# Side-chain replacements in a nanobody against an L,D-transpeptidase domain

The target, an L,D-TPase catalytic domain-containing protein from Gammaproteobacteria: MKHKLIVVPFCLSAVACAPTDPSTMVVDDAGYTHYTMHYTMDNKGSSYFPEKRPATGRKVFIFDPKATAWAAYDAQGNRVKTGSASGGKDFCEDVGRPCRTVTGTFRVYSKKGEECTSSIYPIETNGGAKMPYCMHFNGGYSIHGAYEVPNYNASHGCVRVLPSAAKWLNENFVDVGTTVIVKPYN

The starting nanobody (VHH): QLQLVETGGGLVKPGGSLRLSCVVSGFLDDGDYLAWVRQAPGKELEWVSDIFVGNGQIYYADSVKGRFTISTDNAKNTLYLQMSSLKPEDTAVYYCARLRGGRLFRYDYWGQGTQVTVSS

The two are predicted to dock like this:
């Protein structure tokens, strides 16, 4: 007697189904499936940020939450790169409080490589979430790589950038002492 | 290492005023907030107001805007909550807390709480 194998097909309905392309799926260490649309660097903000700023003698990283984009400027005020970013959202329901990224001018005070992790998130494991290429600029506030960098502000306050952008920023642009500007939300 | 001690709670009639104090001992990071959080009987914790340590920026919950004023006195290491136009709905234990900013974004130090009762 032969047993029938029942193959469960992928759901191909448009709105709620998983994607059919395995290259857009990432399974994390806990077994959760993630879909990524932004696994490579882009140039978002290249029409938004000016190509030149006043020279300051320091490298400058700017996050503008209105544009959900970042720009890197050299010490002479020339724009080097731009890309997608996602900062703190208007309200964090899990904490019961607004969580916009703190605005103003700061300095990078430390950074770590690919191994950087959160001490808090995920809540279920009391930390361990990957924050690759983290660049800390004020207490717990940092710029780091993330697979989810949507076109709206979605974090608890850190500035998420695409993984390739985080690597380039960390390894080729940002030093301790680099200026970080977080522009106003309104 | 950080200690937060609230005082100033009490019984007050509707429409009355009360000032809460929180004496802060220890070190605060410029990337953190000092907060007032309250808990009414049988309810969940409700954020009321906070100040960002680094630049003094102030935030209020919608339920208290225009009635409550948060402030600090750095010479006394004290956080205040001036409450005015008090309503029975403001009856709660009021806690002083530190909220970590950024990637830590959670409360990690709490005072003991002070009872505020608004009743005829």
């Amino acid at each position: 007697m032969k047993h029938k194998l029942i193959v469960v097909p992928f759901c191909l309905s448009a709105v709620a189904c998983a994607p059919t392309d395995p290259s857009t799926m990432v399974v994390d260490d806990a077994g959760y499936t993630h879909y990524t649309m932004h696994y490579t660097m882009d140039n978002k903000g290249s029409s938004y940020f000016p190509e030149k700023r006043p020279a300051t003698g320091r490298k400058v990283f700017i996050f503008d939450p209105k544009a959900t984009a970042w720009a890197a400027y050299d010490a002479q005020g020339n724009r080097v790169k731009t890309g997608s970013a996602s900062g703190g959202k208007d309200f964090c329901e899990d904490v019961g409080r607004p969580c916009r990224t703190v605005t103003g001018t700061f300095r990078v005070y430390s950074k770590k490589g690919e191994e950087c992790t959160s001490s808090i998130y995920p809540i279920e494991t009391n930390g361990g979430a990957k924050m690759p290429y983290c660049m800390h600029f004020n207490g717990g506030y940092s710029i780091h790589g993330a697979y989810e960098v949507p076109n709206y502000n979605a974090s608890h306050g850190c500035v998420r950038v695409l993984p390739s952008a985080a690597k380039w920023l960390n390894e080729n642009f940002v030093d301790v002492g680099t200026t970080v500007i977080v522009k106003p939300y309104n | 290492q950080l200690q937060l001690v609230e005082t100033g709670g009490g019984l007050v009639k509707p429409g009355g005023s009360l000032r809460l104090s929180c004496v802060v001992s220890g070190f605060l990071d410029d990337g953190d907030y000092l907060a007032w959080v309250r808990q009414a009987p049988g309810k969940e914790l409700e954020w009321v107001s906070d100040i960002f340590v680094g630049n003094g920026q102030i935030y209020y919950a919608d339920s208290v805007k225009g009635r409550f004023t948060i402030s600090t006195d750095n010479a006394k290491n004290t956080l205040y909550l001036q409450m005015s136009s008090l309503k029975p709905e403001d009856t709660a234990v009021y806690y002083c807390a530190r909220l970590r900013g950024g990637r830590l974004f959670r409360y990690d130090y709490w005072g003991q709480g002070t009872q505020v009762t608004v009743s005829s």

Numbering is sequential along each chain and follows no antibody scheme. The site consists mostly of loops, with a few strand residues such as the target's Tyr141. The target's Arg97 forms a salt bridge with binder Asp50 and is surrounded by binder Tyr33, Trp47, Leu99 and Phe105. The nanobody's CDR2 also meets target Val102 and Tyr141, while CDR3 reaches target Val95, Ile120, Met131, Gly140 and His156.

All structures and outcomes here are predictions from a model, and none has been tested by experiment. Each variant is built on the running best, initially the starting design, and compared with it.

## L99Q

Replacing Leu99 in the binder's CDR3 with glutamine is strongly disfavored by the calculation. Leucine lies against target Arg97, whereas the glutamine variant cannot be placed on the target with confidence. Arginine has a hydrocarbon stem beneath its charged tip, and leucine probably suits that surface better than a polar amide does. Leu99 stays.

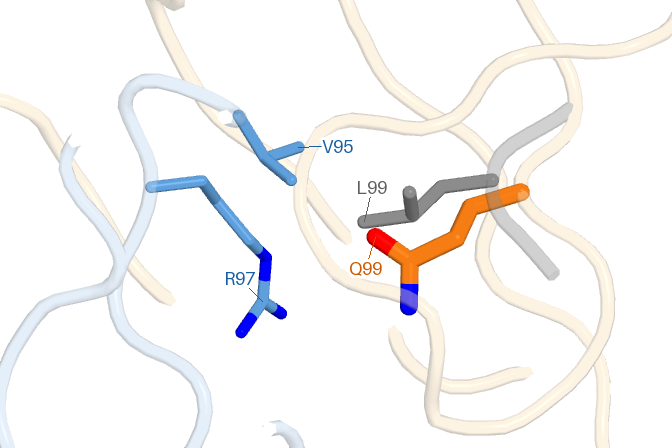
L99Q laid onto the earlier design's pose, with the old side chain in gray, the new one in orange, and target Val95 and Arg97 in blue. Each close-up shows one of several predicted models, with close polar atoms joined by dashes; a bond that most other predictions lack is treated as absent in the text.

## G101S

With serine in place of CDR3 Gly101, the modelled interaction gets weaker. The glycine only grazes target Gly140 and Tyr141, and the serine variant has no reliable pose. A side chain may crowd this spot or restrict the loop's backbone, so glycine is retained.

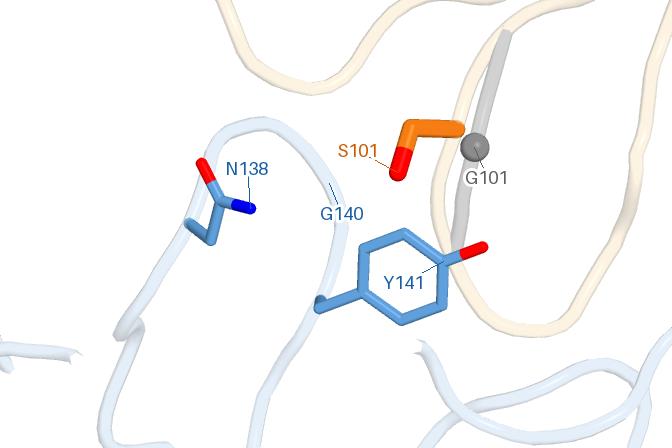
G101S superimposed on the earlier pose, beside target Asn138, Gly140 and Tyr141.

## F105Y

Changing CDR3 Phe105 to tyrosine makes the modelled interaction much weaker. The phenyl ring sits among target Val95, Arg97, Cys99 and His156, and with one hydroxyl added the model no longer settles on a complex. That hydroxyl may lack room, or be buried without a hydrogen-bond partner. The running best is unchanged.

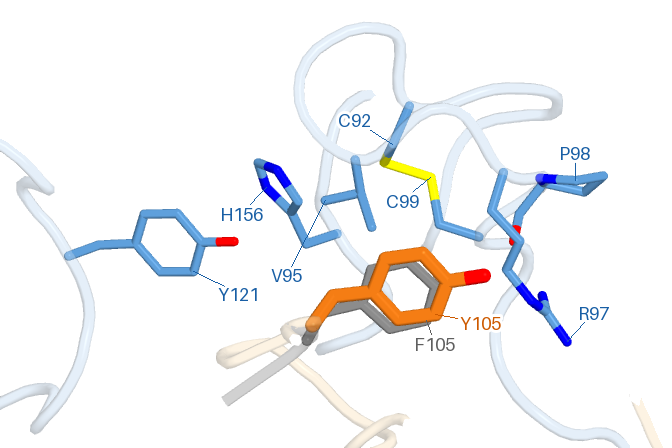
F105Y overlaid on the earlier pose, among target residues including Val95, Arg97, Cys99 and His156.

## L99W

The calculation disfavors tryptophan at binder position 99, though less severely than glutamine. No dependable pose shows what becomes of leucine's contact with target Arg97. Tryptophan is still largely hydrophobic, which could explain the milder penalty, but its ring is probably too bulky. Leucine is kept.

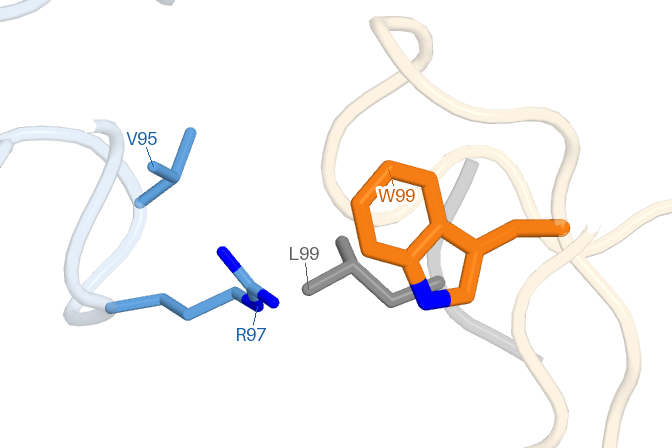
L99W next to target Val95 and Arg97.

## G101W

Tryptophan in place of the binder's Gly101 is disfavored by the calculation. Glycine's marginal contact with target Gly140 and Tyr141 might suggest space to fill, but the large ring leaves the binding geometry uncertain. A residue that makes little contact need not border a usable cavity. The replacement is dropped.

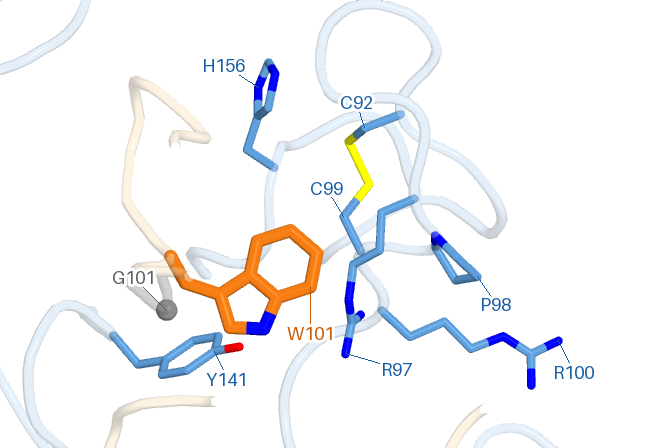
G101W laid onto the earlier pose, near target residues including Arg97, Cys99, Tyr141 and His156.

## G101A

The modelled interaction also weakens when binder Gly101 becomes alanine. Even a methyl group, added where glycine skims target Gly140 and Tyr141, leaves no trustworthy pose. Since small, polar and bulky side chains all cost something, the loop may rely on backbone angles that glycine adopts most easily. Gly101 remains.

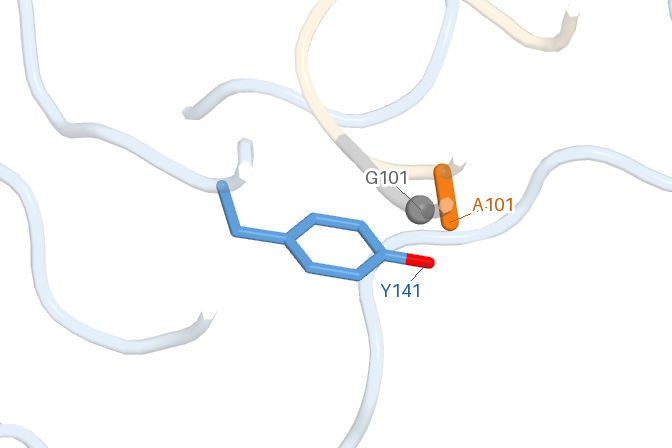
G101A beside target Tyr141.

## Y107F

Replacing CDR3 Tyr107 with phenylalanine is disfavored by the calculation. Tyrosine rests against target Val95, and the variant's placement is uncertain. The ring is preserved and the missing hydroxyl has no identified hydrogen bond to the target, so the contacts do not explain this loss. Tyrosine stays.

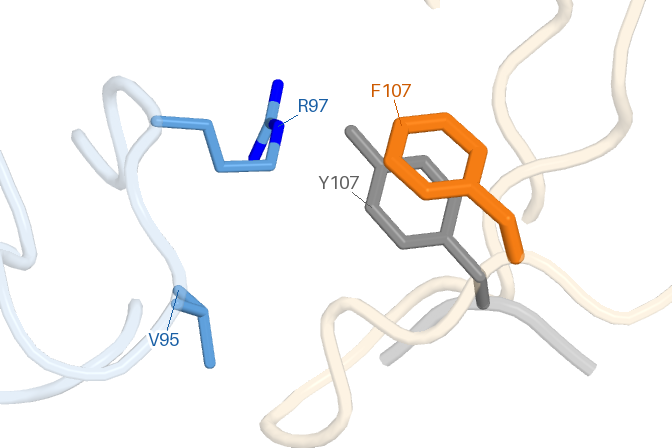
Y107F with target Val95 and Arg97.

## Y107R

With arginine at binder position 107, the modelled interaction gets far weaker. Tyrosine's packing against target Val95 gives way to a complex the model cannot define. A flexible cation is probably a poor partner for valine, and the nearby target Arg97 may repel it. The starting design is still the running best.

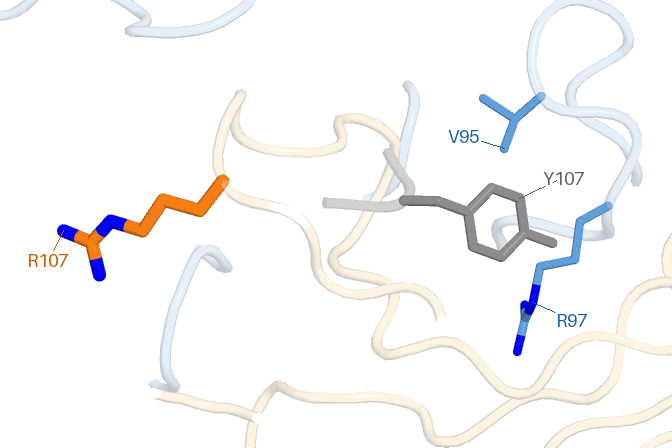
Y107R superimposed on the earlier pose, near target Val95 and Arg97.

## L104I

Exchanging CDR3 Leu104 for isoleucine is favored by the calculation. Both isomers contact target Ile120, but Ile104 adds a backbone hydrogen bond to target Tyr121. Elsewhere, binder Gly102 gains a backbone hydrogen bond to target Tyr141, and binder Phe105 now touches target Pro98. Isoleucine branches closer to the main chain and restricts it more, so it may help by shaping the loop. This variant becomes the running best.

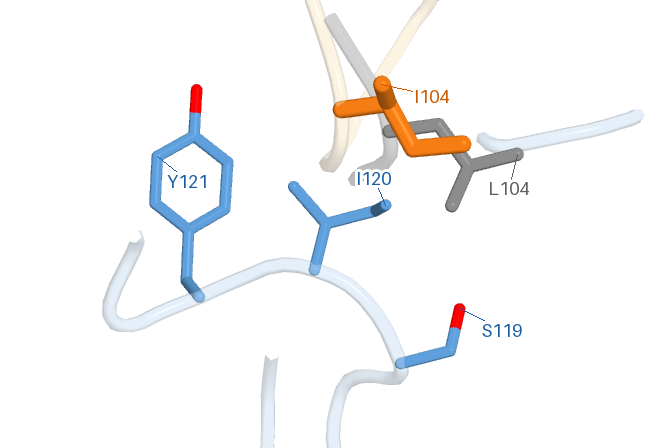
L104I alongside target Ser119, Ile120 and Tyr121.

## F52L

When Phe52 in the binder's CDR2 becomes leucine, the modelled interaction gets stronger. Phenylalanine touches target Val102 and Tyr141, while leucine keeps only Val102. Binder Gly102 loses its hydrogen bond to target Tyr141, and binder Asp29 gains one to the backbone of target Gly139. The smaller side chain may let the surfaces settle together differently, although these mixed changes give no clear cause. Leu52 is carried forward with Ile104.

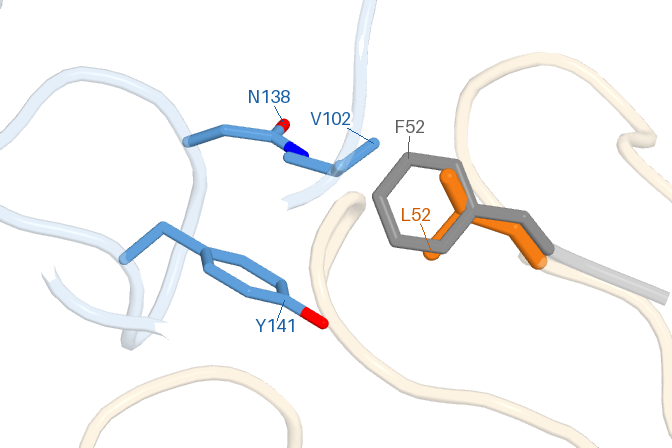
F52L near target Val102, Asn138 and Tyr141.

## G102H

The calculation strongly disfavors histidine in place of CDR3 Gly102. Glycine lightly brushes target Gly140, Tyr141, His156 and Cys158, and no convincing pose emerges for histidine. With these neighbors already close to a bare backbone, there is probably no room for an imidazole ring. The running best keeps its glycine.

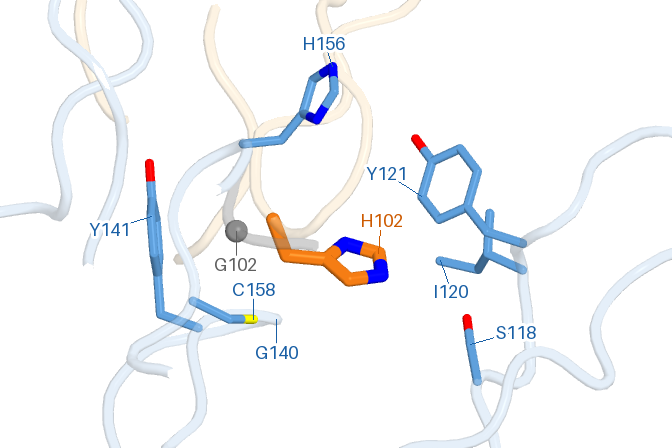
G102H among target residues including Gly140, Tyr141, His156 and Cys158.

## F105M

Methionine in place of the binder's Phe105 strengthens the modelled interaction. It retains the contacts with target Val95, Arg97 and Cys99 but gives up target His156, which binder Ile104 picks up. Binder Arg103 gains packing against target Ser118 and Tyr121 while losing its main-chain hydrogen bond with target Gly140. The bond from binder Asp29 to target Gly139 also goes.

Together with the tyrosine result, this suggests a snug, nonpolar space where a slim, flexible side chain lets the surrounding loop pack better. Met105 joins Leu52 and Ile104 in the running best.

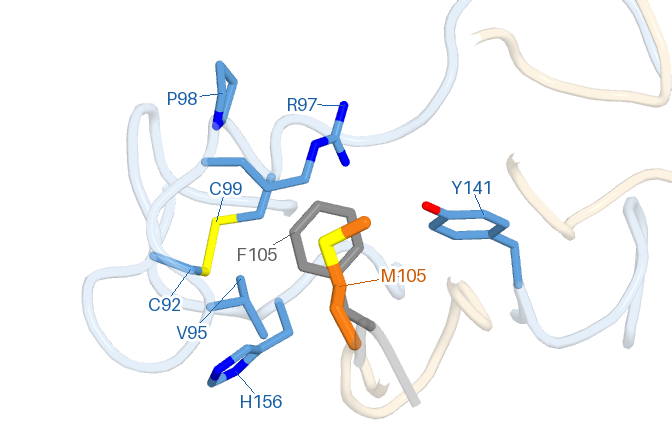
F105M among target residues including Val95, Arg97, Cys99 and His156.

## I104Y

Turning the binder's Ile104 into tyrosine is disfavored by the calculation. In the running best, isoleucine lies against target Ile120, Tyr121 and His156; tyrosine engages only Tyr121, through packing and a backbone hydrogen bond. Binder Arg103 shifts from target Ser118 and Tyr121 to His144 and Cys158, and binder Arg106 loses a hydrogen bond to target Asn126. The larger ring appears to disturb the fit of its neighbors, and Ile104 is retained.

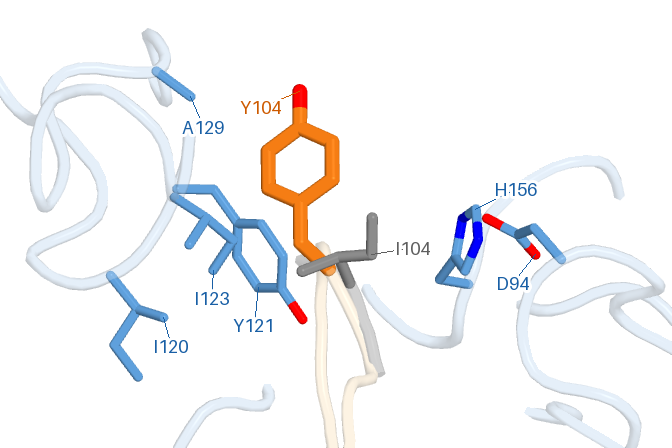
I104Y with target residues including Ile120, Tyr121, Ile123 and His156.

## G31K

Lysine at Gly31, in the binder's CDR1, leaves the modelled interaction much weaker. Glycine makes only glancing contact with target Asn138, Gly139 and Tyr141, and the lysine variant cannot be positioned reliably. Crowding, burial of a charge or lost backbone freedom could each be responsible. The replacement is not kept.

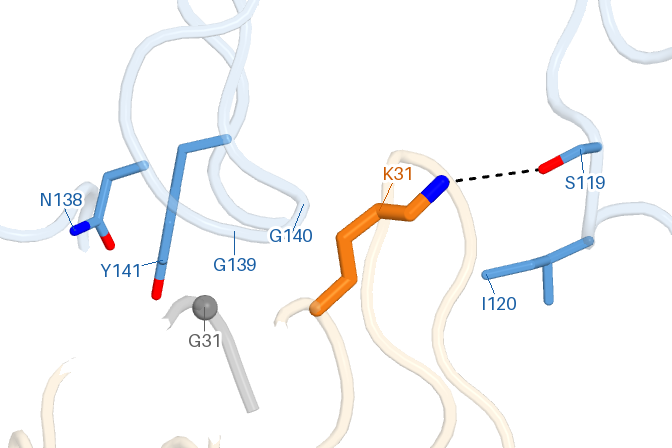
G31K near target residues including Asn138, Gly139 and Tyr141.

## D30P

The calculation is essentially indifferent to replacing CDR1 Asp30 with proline. Both residues sit at the fringe of target Asn138 and Gly139. The position seems to depend little on its charge and to tolerate a constrained backbone. With no clear gain, Asp30 stays.

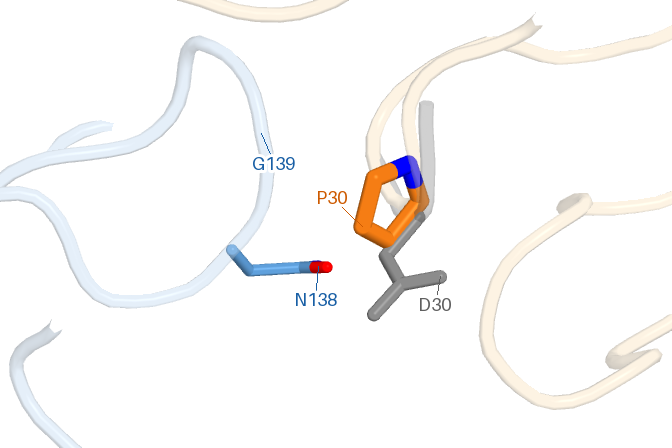
D30P beside target Asn138 and Gly139.

## L99D

Aspartate in place of the binder's Leu99 is heavily disfavored by the calculation. Leucine's partner is target Arg97, so a salt bridge might seem plausible, yet no credible pose results. That arginine already pairs with binder Asp50, and a second carboxylate probably sacrifices nonpolar packing while being costly to strip of water. Leucine is retained, ranking above tryptophan and far above both polar replacements.

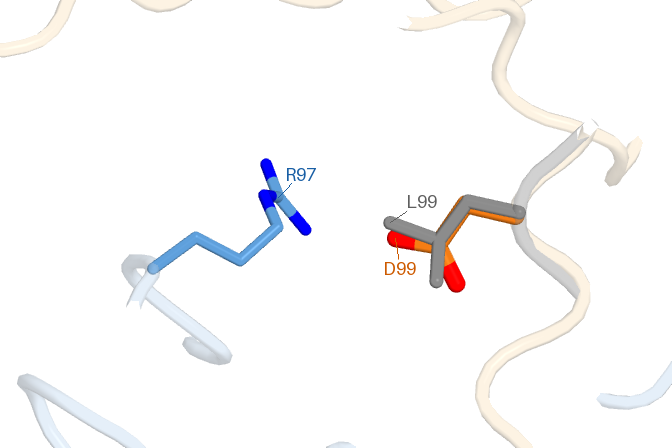
L99D overlaid on the earlier pose, next to target Arg97.

## The best design and what the target wants

The best design carries F52L, L104I and F105M. The calculation favors it strongly over the start and predicts its interface with confidence.

Its sequence: QLQLVETGGGLVKPGGSLRLSCVVSGFLDDGDYLAWVRQAPGKELEWVSDILVGNGQIYYADSVKGRFTISTDNAKNTLYLQMSSLKPEDTAVYYCARLRGGRIMRYDYWGQGTQVTVSS

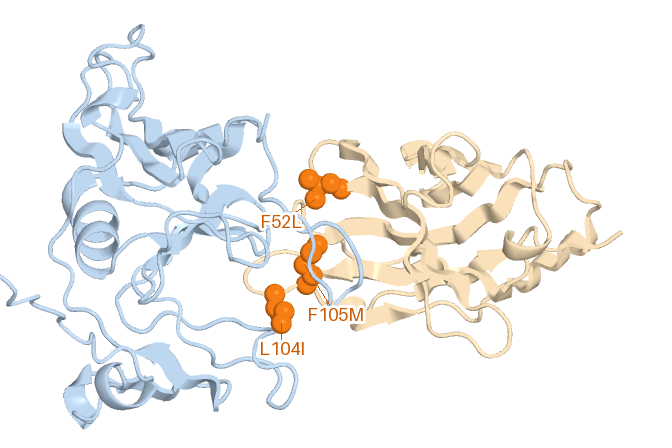
The whole final complex, with the target in pale blue, the binder in pale orange and the side chains that differ from the start as orange spheres.

The predictions favor a binder that surrounds target Arg97 with one acidic partner, Asp50, and with aromatic or aliphatic side chains: Tyr33, Trp47, Leu99 and Met105. Binder positions 33, 47 and 50 are never varied, so their importance is inferred from contacts alone.

CDR3 carries much of the remaining interface. The calculation prefers isoleucine at binder position 104, against target Ile120, Tyr121 and His156, along with flexible methionine at 105 and tyrosine at 107. Binder Arg100, Arg103 and Arg106 extend the packing across the target's loops. In CDR2, leucine at 52 is preferred to phenylalanine opposite target Val102.

The predictions also favor keeping glycine at binder positions 31, 101 and 102, despite its sparse contacts. They argue against polar or oversized residues at 99, tyrosine at 104 or 105, and phenylalanine or especially arginine at 107. Overall, the modelled site favors moderately sized hydrophobic side chains on loops that keep their glycines.